# Reading a nanobody interface on a DUF3127 protein, swap by swap

Target, a bacterial DUF3127 domain-containing protein: MTIQISGKLHAIFEAQQITERFRKREFVLELSDNPDYPQYVMFQLANDRCDHIDGFGIGDIVHLEFNLRGREWNSPQGDTKYFNSLDVWKIEKTGSGNNALSGTDEPPPHNDEFLKDVPF

Starting nanobody (VHH): QVQLVESGGGLVQPGGRLRLSCAASGFNFDDAIMQWYRQSPGTERELVAAIQTSSGTTDYGDSVKGRFTISRDNAKTTVYLEMNSLKPEDTATYYCSAFVDFEDYWGRGTQVTVSS

Predicted complex (target, then binder):
């Protein structure tokens, strides 16, 4: 089952060619279910989906359908690290931000750690 | 197409040294974790050394720490494993591995044999 969320586009980055067969494009969604504590969550589009955000702009209210992707990595010392990504397969504009009342019903913010815990 | 090509393996006496090389292509080498695994018949693969190519930060398994040194040359997209004070228990097939965007890529391996 696909996870869904709505929010405001905060940042859109350039597509990166990772391998011959894989490119990705990252973007950041602002989630404001508590307006005093907005959350800035990075999502990514893979391959041909990188083009699906063409024509979107910062400030647009969007609806996403995405999957969680995660990997465990064990260092040579035996320490375990976890890497996550939020892989978007559908993105739609849902209109102006003032009309998106259901967009505030998104899941509560969570405190995932960012890349600073990447091994090394 | 991701390619990892190991070289430099061979037969060496206990206490000897070898230098392995891994030539890499087909991915963004500057943003990867490059790794050396080894495997003896009948055992699971063991991750013995890792290097983050962007920073040069290294990590080693306890069995090789102080004896092995991993390094990289980003201009040549190559990773090295300098192996010193080799022991018979270091005998294995050594594999270069790349961890890039949650995916593992593997070389074909090079044989290291430490024997009298």
């Amino acid at each position: 089952m696909t996870i869904q969320i709505s929010g405001k586009l905060h940042a859109i980055f350039e597509a990166q060619q990772i391998t011959e067969r894989f490119r990705k494009r990252e973007f950041v969604l602002e989630l404001s279910d508590n307006p005093d504590y907005p959350q800035y969550v990075m999502f990514q589009l893979a391959n041909d989906r990188c083009d699906h955000i063409d024509g979107f702009g910062i400030g647009d209210i969007v609806h996403l359908e995405f999957n969680l992707r995660g990997r465990e990595w064990n260092s040579p010392q035996g320490d375990t690290k976890y890497f996550n990504s939020l892989d978007v397969w559908k993105i739609e504009k849902t209109g102006s931000g003032n009309n998106a009342l259901s967009g505030t019903d998104e899941p509560p913010p969570h405190n995932d750690e960012f890349l600073k815990d990447v091994p090394f | 197409q991701v390619q990892l090509v190991e070289s430099g393996g061979g037969l060496v006496q206990p206490g000897g040294r070898l230098r392995l090389s891994c030539a890499a292509s087909g991915f963004n080498f500057d943003d990867a974790i490059m790794q050396w695994y080894r495997q003896s018949p009948g055992t699971e693969r063991e991750l013995v050394a890792a290097i983050q190519t962007s920073s040069g930060t290294t990590d080693y398994g306890d069995s090789v720490k102080g004896r092995f040194t991993i390094s990289r040359d980003n201009a040549k997209t190559t990773v090295y494993l300098e192996m010193n004070s080799l022991k018979p228990e270091d005998t294995a097939t050594y594999y270069c591995s790349a961890f890039v965007d949650f995916e593992d890529y593997w070389g074909r391996g090079t044989q290291v044999t430490v024997s009298s």

The site spans the target's strands around Ile18, Phe22, Arg69, Arg71, Trp73 and Phe83, plus a loop carrying Pro76 and Gln77. The nanobody meets it with all three CDR loops and some framework. Numbering is sequential along each chain and follows no antibody scheme.

All structures and binding effects here are computed, and only experiments could confirm them. Every swap is made in the nanobody, and each variant is compared with the reference, the best design so far.

## 1. Position 102, CDR3

What does leucine do in place of Phe102, which lies against the target's Arg69, Gly70, Arg71, Phe83, Asn84 and Ser85?

Prediction: A gain, and this variant becomes the reference. Leucine keeps every contact except Ser85, including a backbone hydrogen bond to the target's Arg71. A smaller nonpolar side chain may fit here more comfortably.

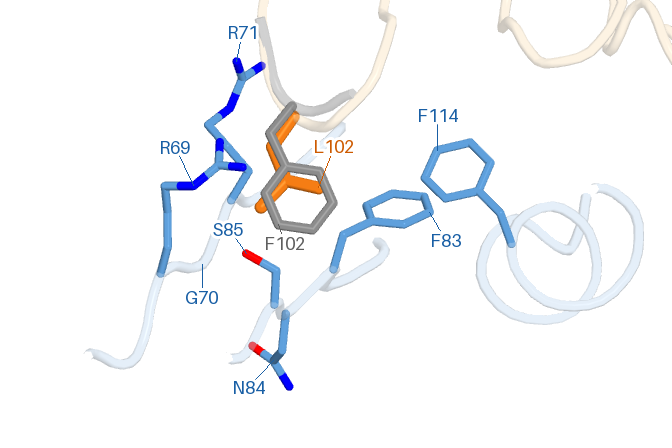
Leucine (new, orange) in place of Phe102 (old, gray), with the target's Arg69, Arg71 and Phe83 in blue. Throughout, dashed lines are the polar contacts of just the one model drawn; the text counts only contacts that most of the models share.

## 2. Position 26, CDR1

Gly26 only brushes the target's Ile18, Thr19 and Glu20. What happens with arginine in its place?

Prediction: Essentially no change, so the reference stays. Arginine forms a salt bridge with the target's Glu20, and the binder's Asn28 settles against target Ile18. Exposure to water may make the new charge pair worth little.

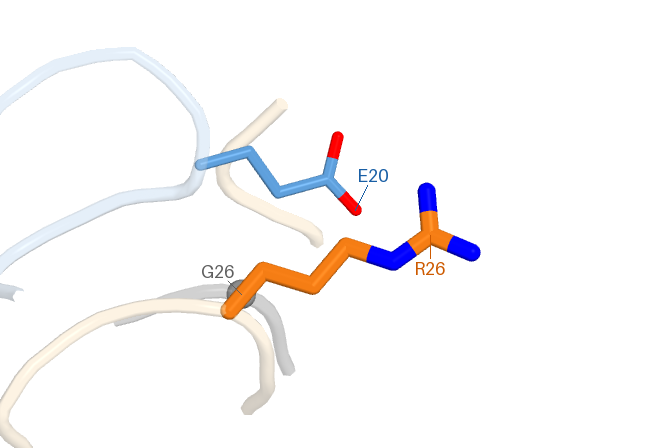
Arginine in place of Gly26, beside the target's Glu20.

## 3. Position 102, CDR3

How does aspartate fare in place of Leu102, which rests on the target's Arg69, Gly70, Arg71, Phe83 and Asn84?

Prediction: A large loss, with no reliable bound arrangement. Despite the nearby arginines, this spot probably needs nonpolar packing more than an opposite charge.

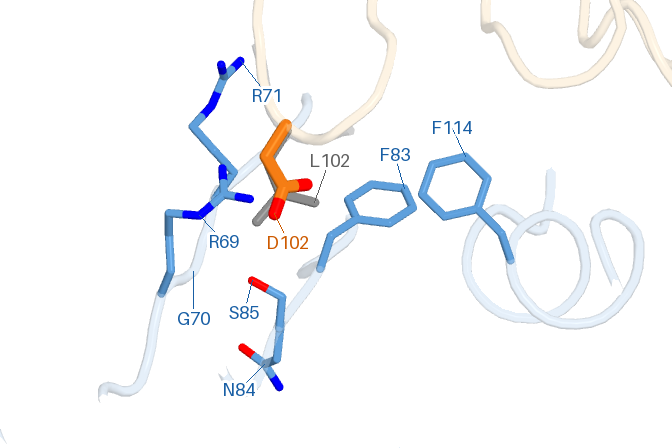
Aspartate in place of Leu102, overlaid on the earlier pose near the target's Arg69, Arg71 and Phe83.

## 4. Position 50, CDR2

Ala50 touches the target's Trp73, Pro76 and Phe120. What comes of methionine in its place?

Prediction: The swap is expected to hurt badly, and the binder's placement becomes uncertain. There may be too little room for a long side chain.

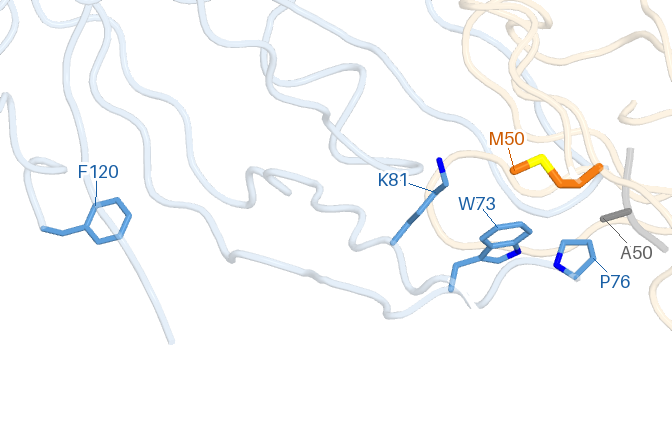
Methionine in place of Ala50, near the target's Trp73, Pro76 and Phe120.

## 5. Position 101, CDR3

Asp101 touches the target's Phe22, forms salt bridges with Lys24 and Arg69, and hydrogen-bonds to Arg69 through its backbone. What about glutamate in its place?

Prediction: This is expected to help, and it is carried forward. Glutamate gives up the target's Arg69 but keeps the Lys24 salt bridge and lies against Ile18, Phe22 and Lys24. Its extra methylene plausibly adds packing while preserving the charge.

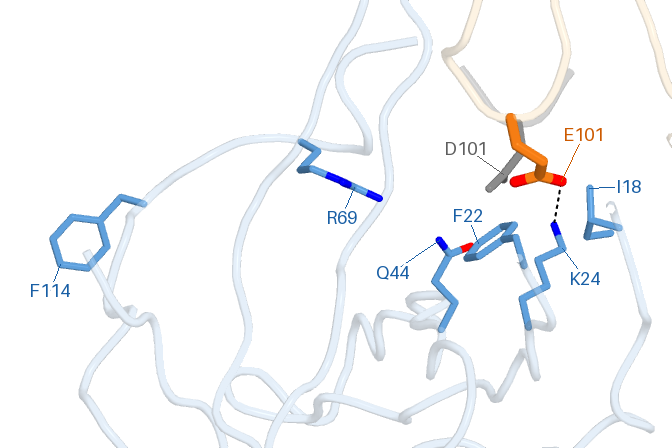
Glutamate in place of Asp101, among the target's Ile18, Phe22, Lys24 and Arg69.

## 6. Position 102, CDR3

With Glu101 next door, what does aspartate do in place of Leu102, which covers the target's Arg69, Gly70, Arg71 and Phe83?

Prediction: Again a large loss, with no dependable pose. Burying a carboxylate here likely remains too costly.

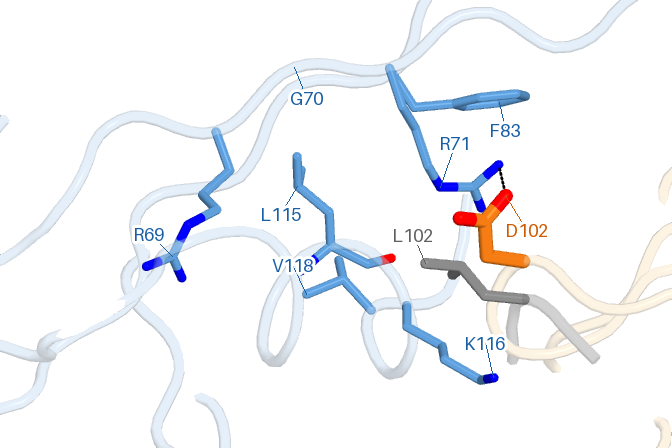
Aspartate in place of Leu102, with the target's Arg69, Gly70, Arg71 and Phe83.

## 7. Position 50, CDR2

What follows from leucine in place of Ala50, which sits against the target's Trp73 and Pro76?

Prediction: A large loss, and no convincing complex emerges. As with methionine, crowding is the likely cause.

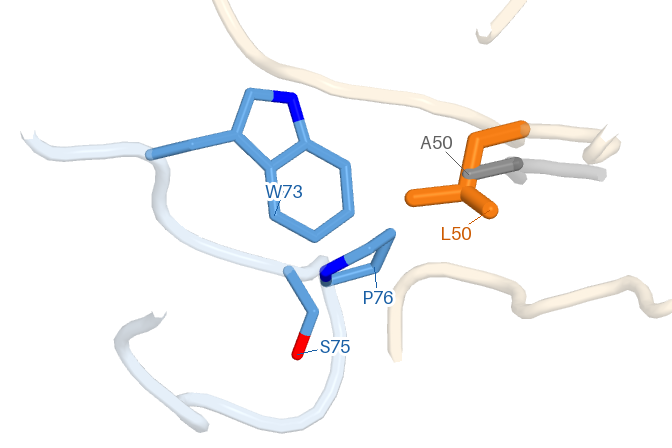
Leucine in place of Ala50, near the target's Trp73 and Pro76.

## 8. Positions 27, 28 and 100, CDR1 and CDR3

Phe27 grazes the target's Ile18 and Thr19, Asn28 touches Ile18 and shares a backbone hydrogen bond with it, and Val100 just reaches Ile18. What happens with leucine in place of Phe27, alanine in place of Asn28 and leucine in place of Val100?

Prediction: Together they bring a gain, and all three enter the reference. Leu27 stays peripheral, Ala28 keeps its contacts, and Leu100 now packs against the target's Ile18. The binder's Asp31 also gains a hydrogen bond to target Gln16. A closer fit along this strand may be responsible, but no single swap can be credited.

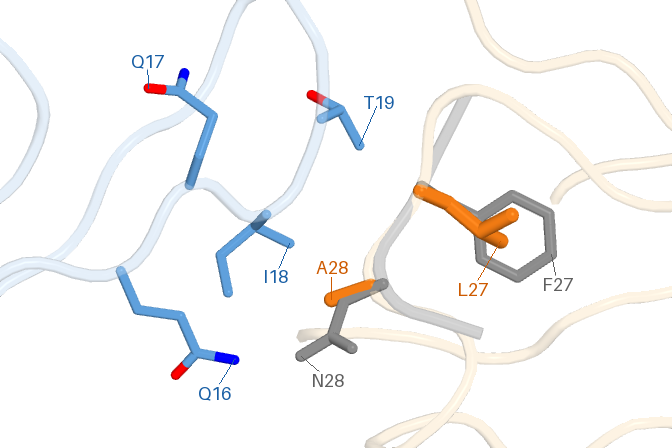
Leucine in place of Phe27 and alanine in place of Asn28, along the target's Gln16 to Thr19.

## 9. Position 33, CDR1

Ile33 leans on the target's Trp73. How does lysine do in its place?

Prediction: It is expected to hurt greatly, leaving no trustworthy pose. Lysine can pair with aromatic rings, but here it probably puts charge where nonpolar contact is needed.

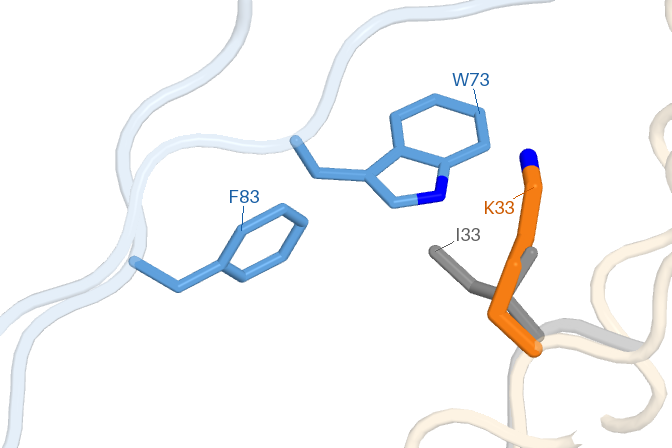
Lysine in place of Ile33, overlaid on the earlier pose by the target's Trp73 and Phe83.

## 10. Position 59, CDR2

Asp59 hydrogen-bonds to the target's Ser75 and the backbone of Gln77, and touches Pro76 and Gln77. What does serine do in its place?

Prediction: Roughly neutral, and the swap is not kept. Serine touches the target's Pro76 and Phe120 but loses those bonds, while the binder's Tyr60 and Asp62 lose theirs to target Gln77. This polar network may add little over bonding with water.

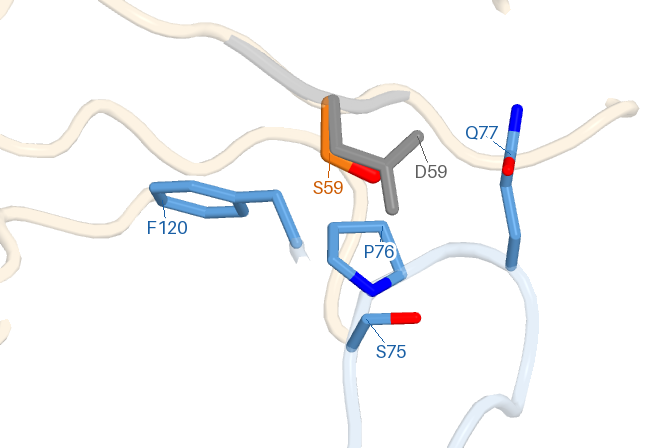
Serine in place of Asp59, with the old binder overlaid on the new pose near the target's Ser75, Pro76 and Gln77.

## 11. Position 27, CDR1

Leu27 makes only slight contact with the target's Ile18 and Thr19. What is the effect of arginine in its place?

Prediction: A large loss. Arginine packs against target Ile18, and the binder's Ile33 reaches target Phe83. However, the binder's Gln1, Ala28 and Asp31 lose their hydrogen bonds to target Glu20, Ile18 and Gln16, respectively. A nonpolar residue here may hold CDR1 in shape.

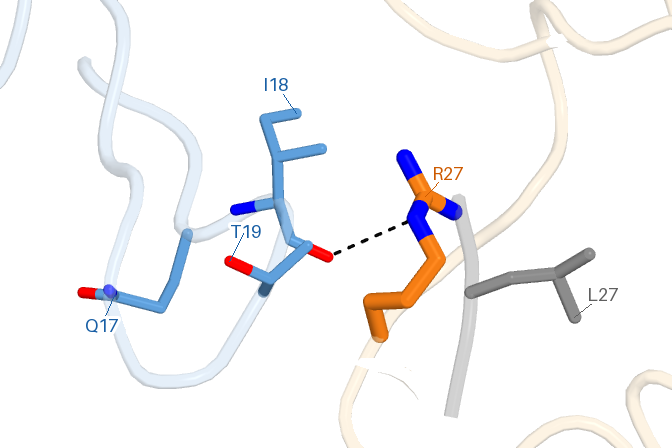
Arginine in place of Leu27, beside the target's Gln17, Ile18 and Thr19.

## 12. Position 50, CDR2

In the current reference, Ala50 still touches the target's Trp73 and Pro76. How does leucine fare in its place here?

Prediction: Another large loss. Leucine reaches both residues, but the binder's Asp59 and Asp62 lose hydrogen bonds to target Ser75 and Gln77, and its Leu102 leaves target Gly70. The added bulk seems to nudge the partners out of position.

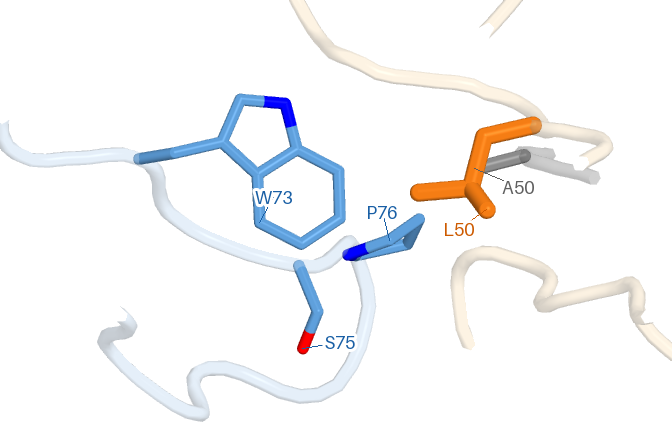
Leucine in place of Ala50, with the target's Trp73, Ser75 and Pro76.

## 13. Position 102, CDR3

What does serine do in place of Leu102, which contacts the target's Arg69, Gly70, Arg71 and Phe83?

Prediction: Binding is expected to suffer greatly. Serine retains only the target's Arg71, backbone hydrogen bond included. Since this uncharged residue also does poorly, lost nonpolar packing probably explains part of aspartate's result too.

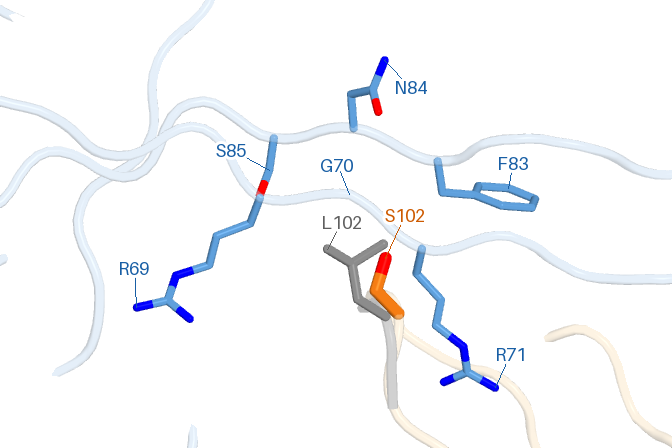
Serine in place of Leu102, among the target's Arg69, Gly70, Arg71 and Phe83.

## 14. Position 104, CDR3

Asp104 forms a salt bridge with the target's Arg71. What changes with glutamate in its place?

Prediction: A loss, though the salt bridge survives. The contacts do not explain the difference.

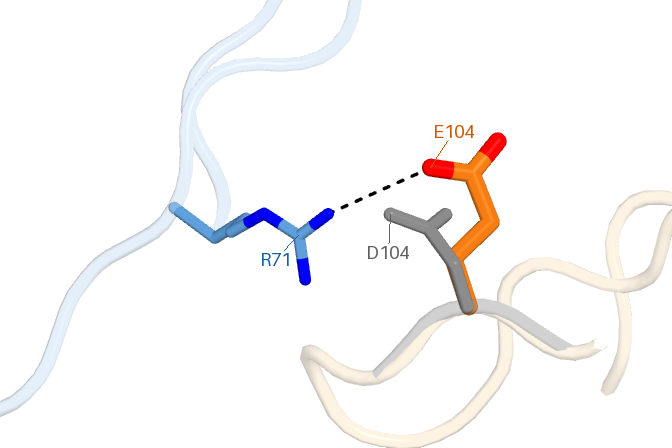
Glutamate in place of Asp104, with the old binder overlaid on the new pose by the target's Arg71.

## 15. Position 105, CDR3

Tyr105 skims the target's Thr19. What about isoleucine in its place?

Prediction: It is expected to hurt considerably. Isoleucine makes no lasting target contact, although the binder's Glu101 gains a backbone hydrogen bond to target Arg69. These small changes hardly account for the loss; tyrosine may support CDR3's shape.

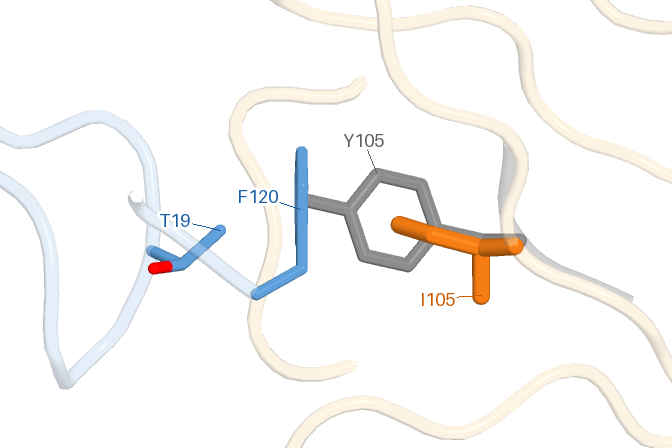
Isoleucine in place of Tyr105, near the target's Thr19 and Phe120.

## 16. Position 101, CDR3

Glu101 lies against the target's Ile18, Phe22 and Lys24, forming a salt bridge with the lysine. How does tryptophan do in its place?

Prediction: A loss. Tryptophan touches the same residues but cannot form the salt bridge, and the binder's Leu102 slips off target Gly70. Extra surface apparently does not make up for the missing charge.

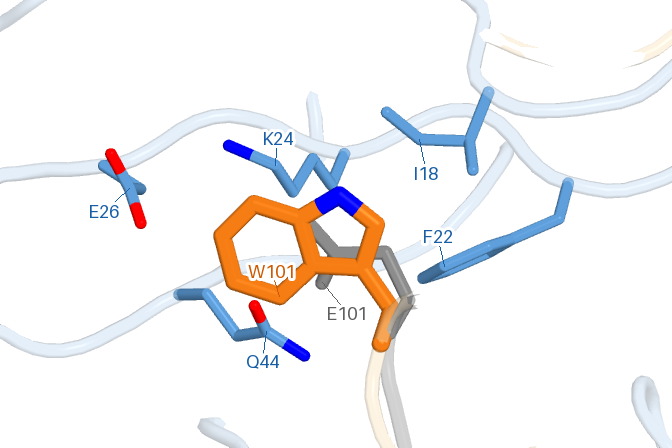
Tryptophan in place of Glu101, with the old binder overlaid on the new pose by the target's Ile18, Phe22 and Lys24.

## The resulting design

The best design overall is variant 8, carrying Leu27, Ala28, Leu100, Glu101 and Leu102. It shows a large predicted gain over the start, with moderate confidence in the modelled interface.

Final sequence: QVQLVESGGGLVQPGGRLRLSCAASGLAFDDAIMQWYRQSPGTERELVAAIQTSSGTTDYGDSVKGRFTISRDNAKTTVYLEMNSLKPEDTATYYCSAFLELEDYWGRGTQVTVSS

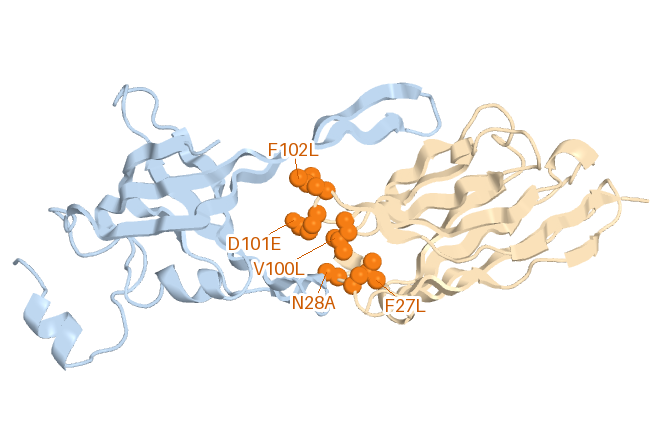
The final complex, with the target pale blue, the binder pale orange and the changed side chains as orange spheres.

## What does this target want from a binder?

The predictions favor a nonpolar center flanked by acidic residues. Binder position 102 does best with leucine against the target's Arg71 and Phe83, while the binder's Ile33, small Ala50 and untested Phe99 meet target Trp73. Glutamate is favored at binder position 101, facing target Lys24, and aspartate at 104, facing target Arg71. Along the target's Ile18 strand, the binder's Leu27, Ala28 and Leu100 are favored as a set.

The predictions argue against small polar residues at binder position 102, bulk at 50, positive charge at 27 or 33, and tryptophan at 101. They also favor keeping the binder's Tyr105, despite its slight contact. Polar contacts at binder positions 26 and 59 appear to matter little.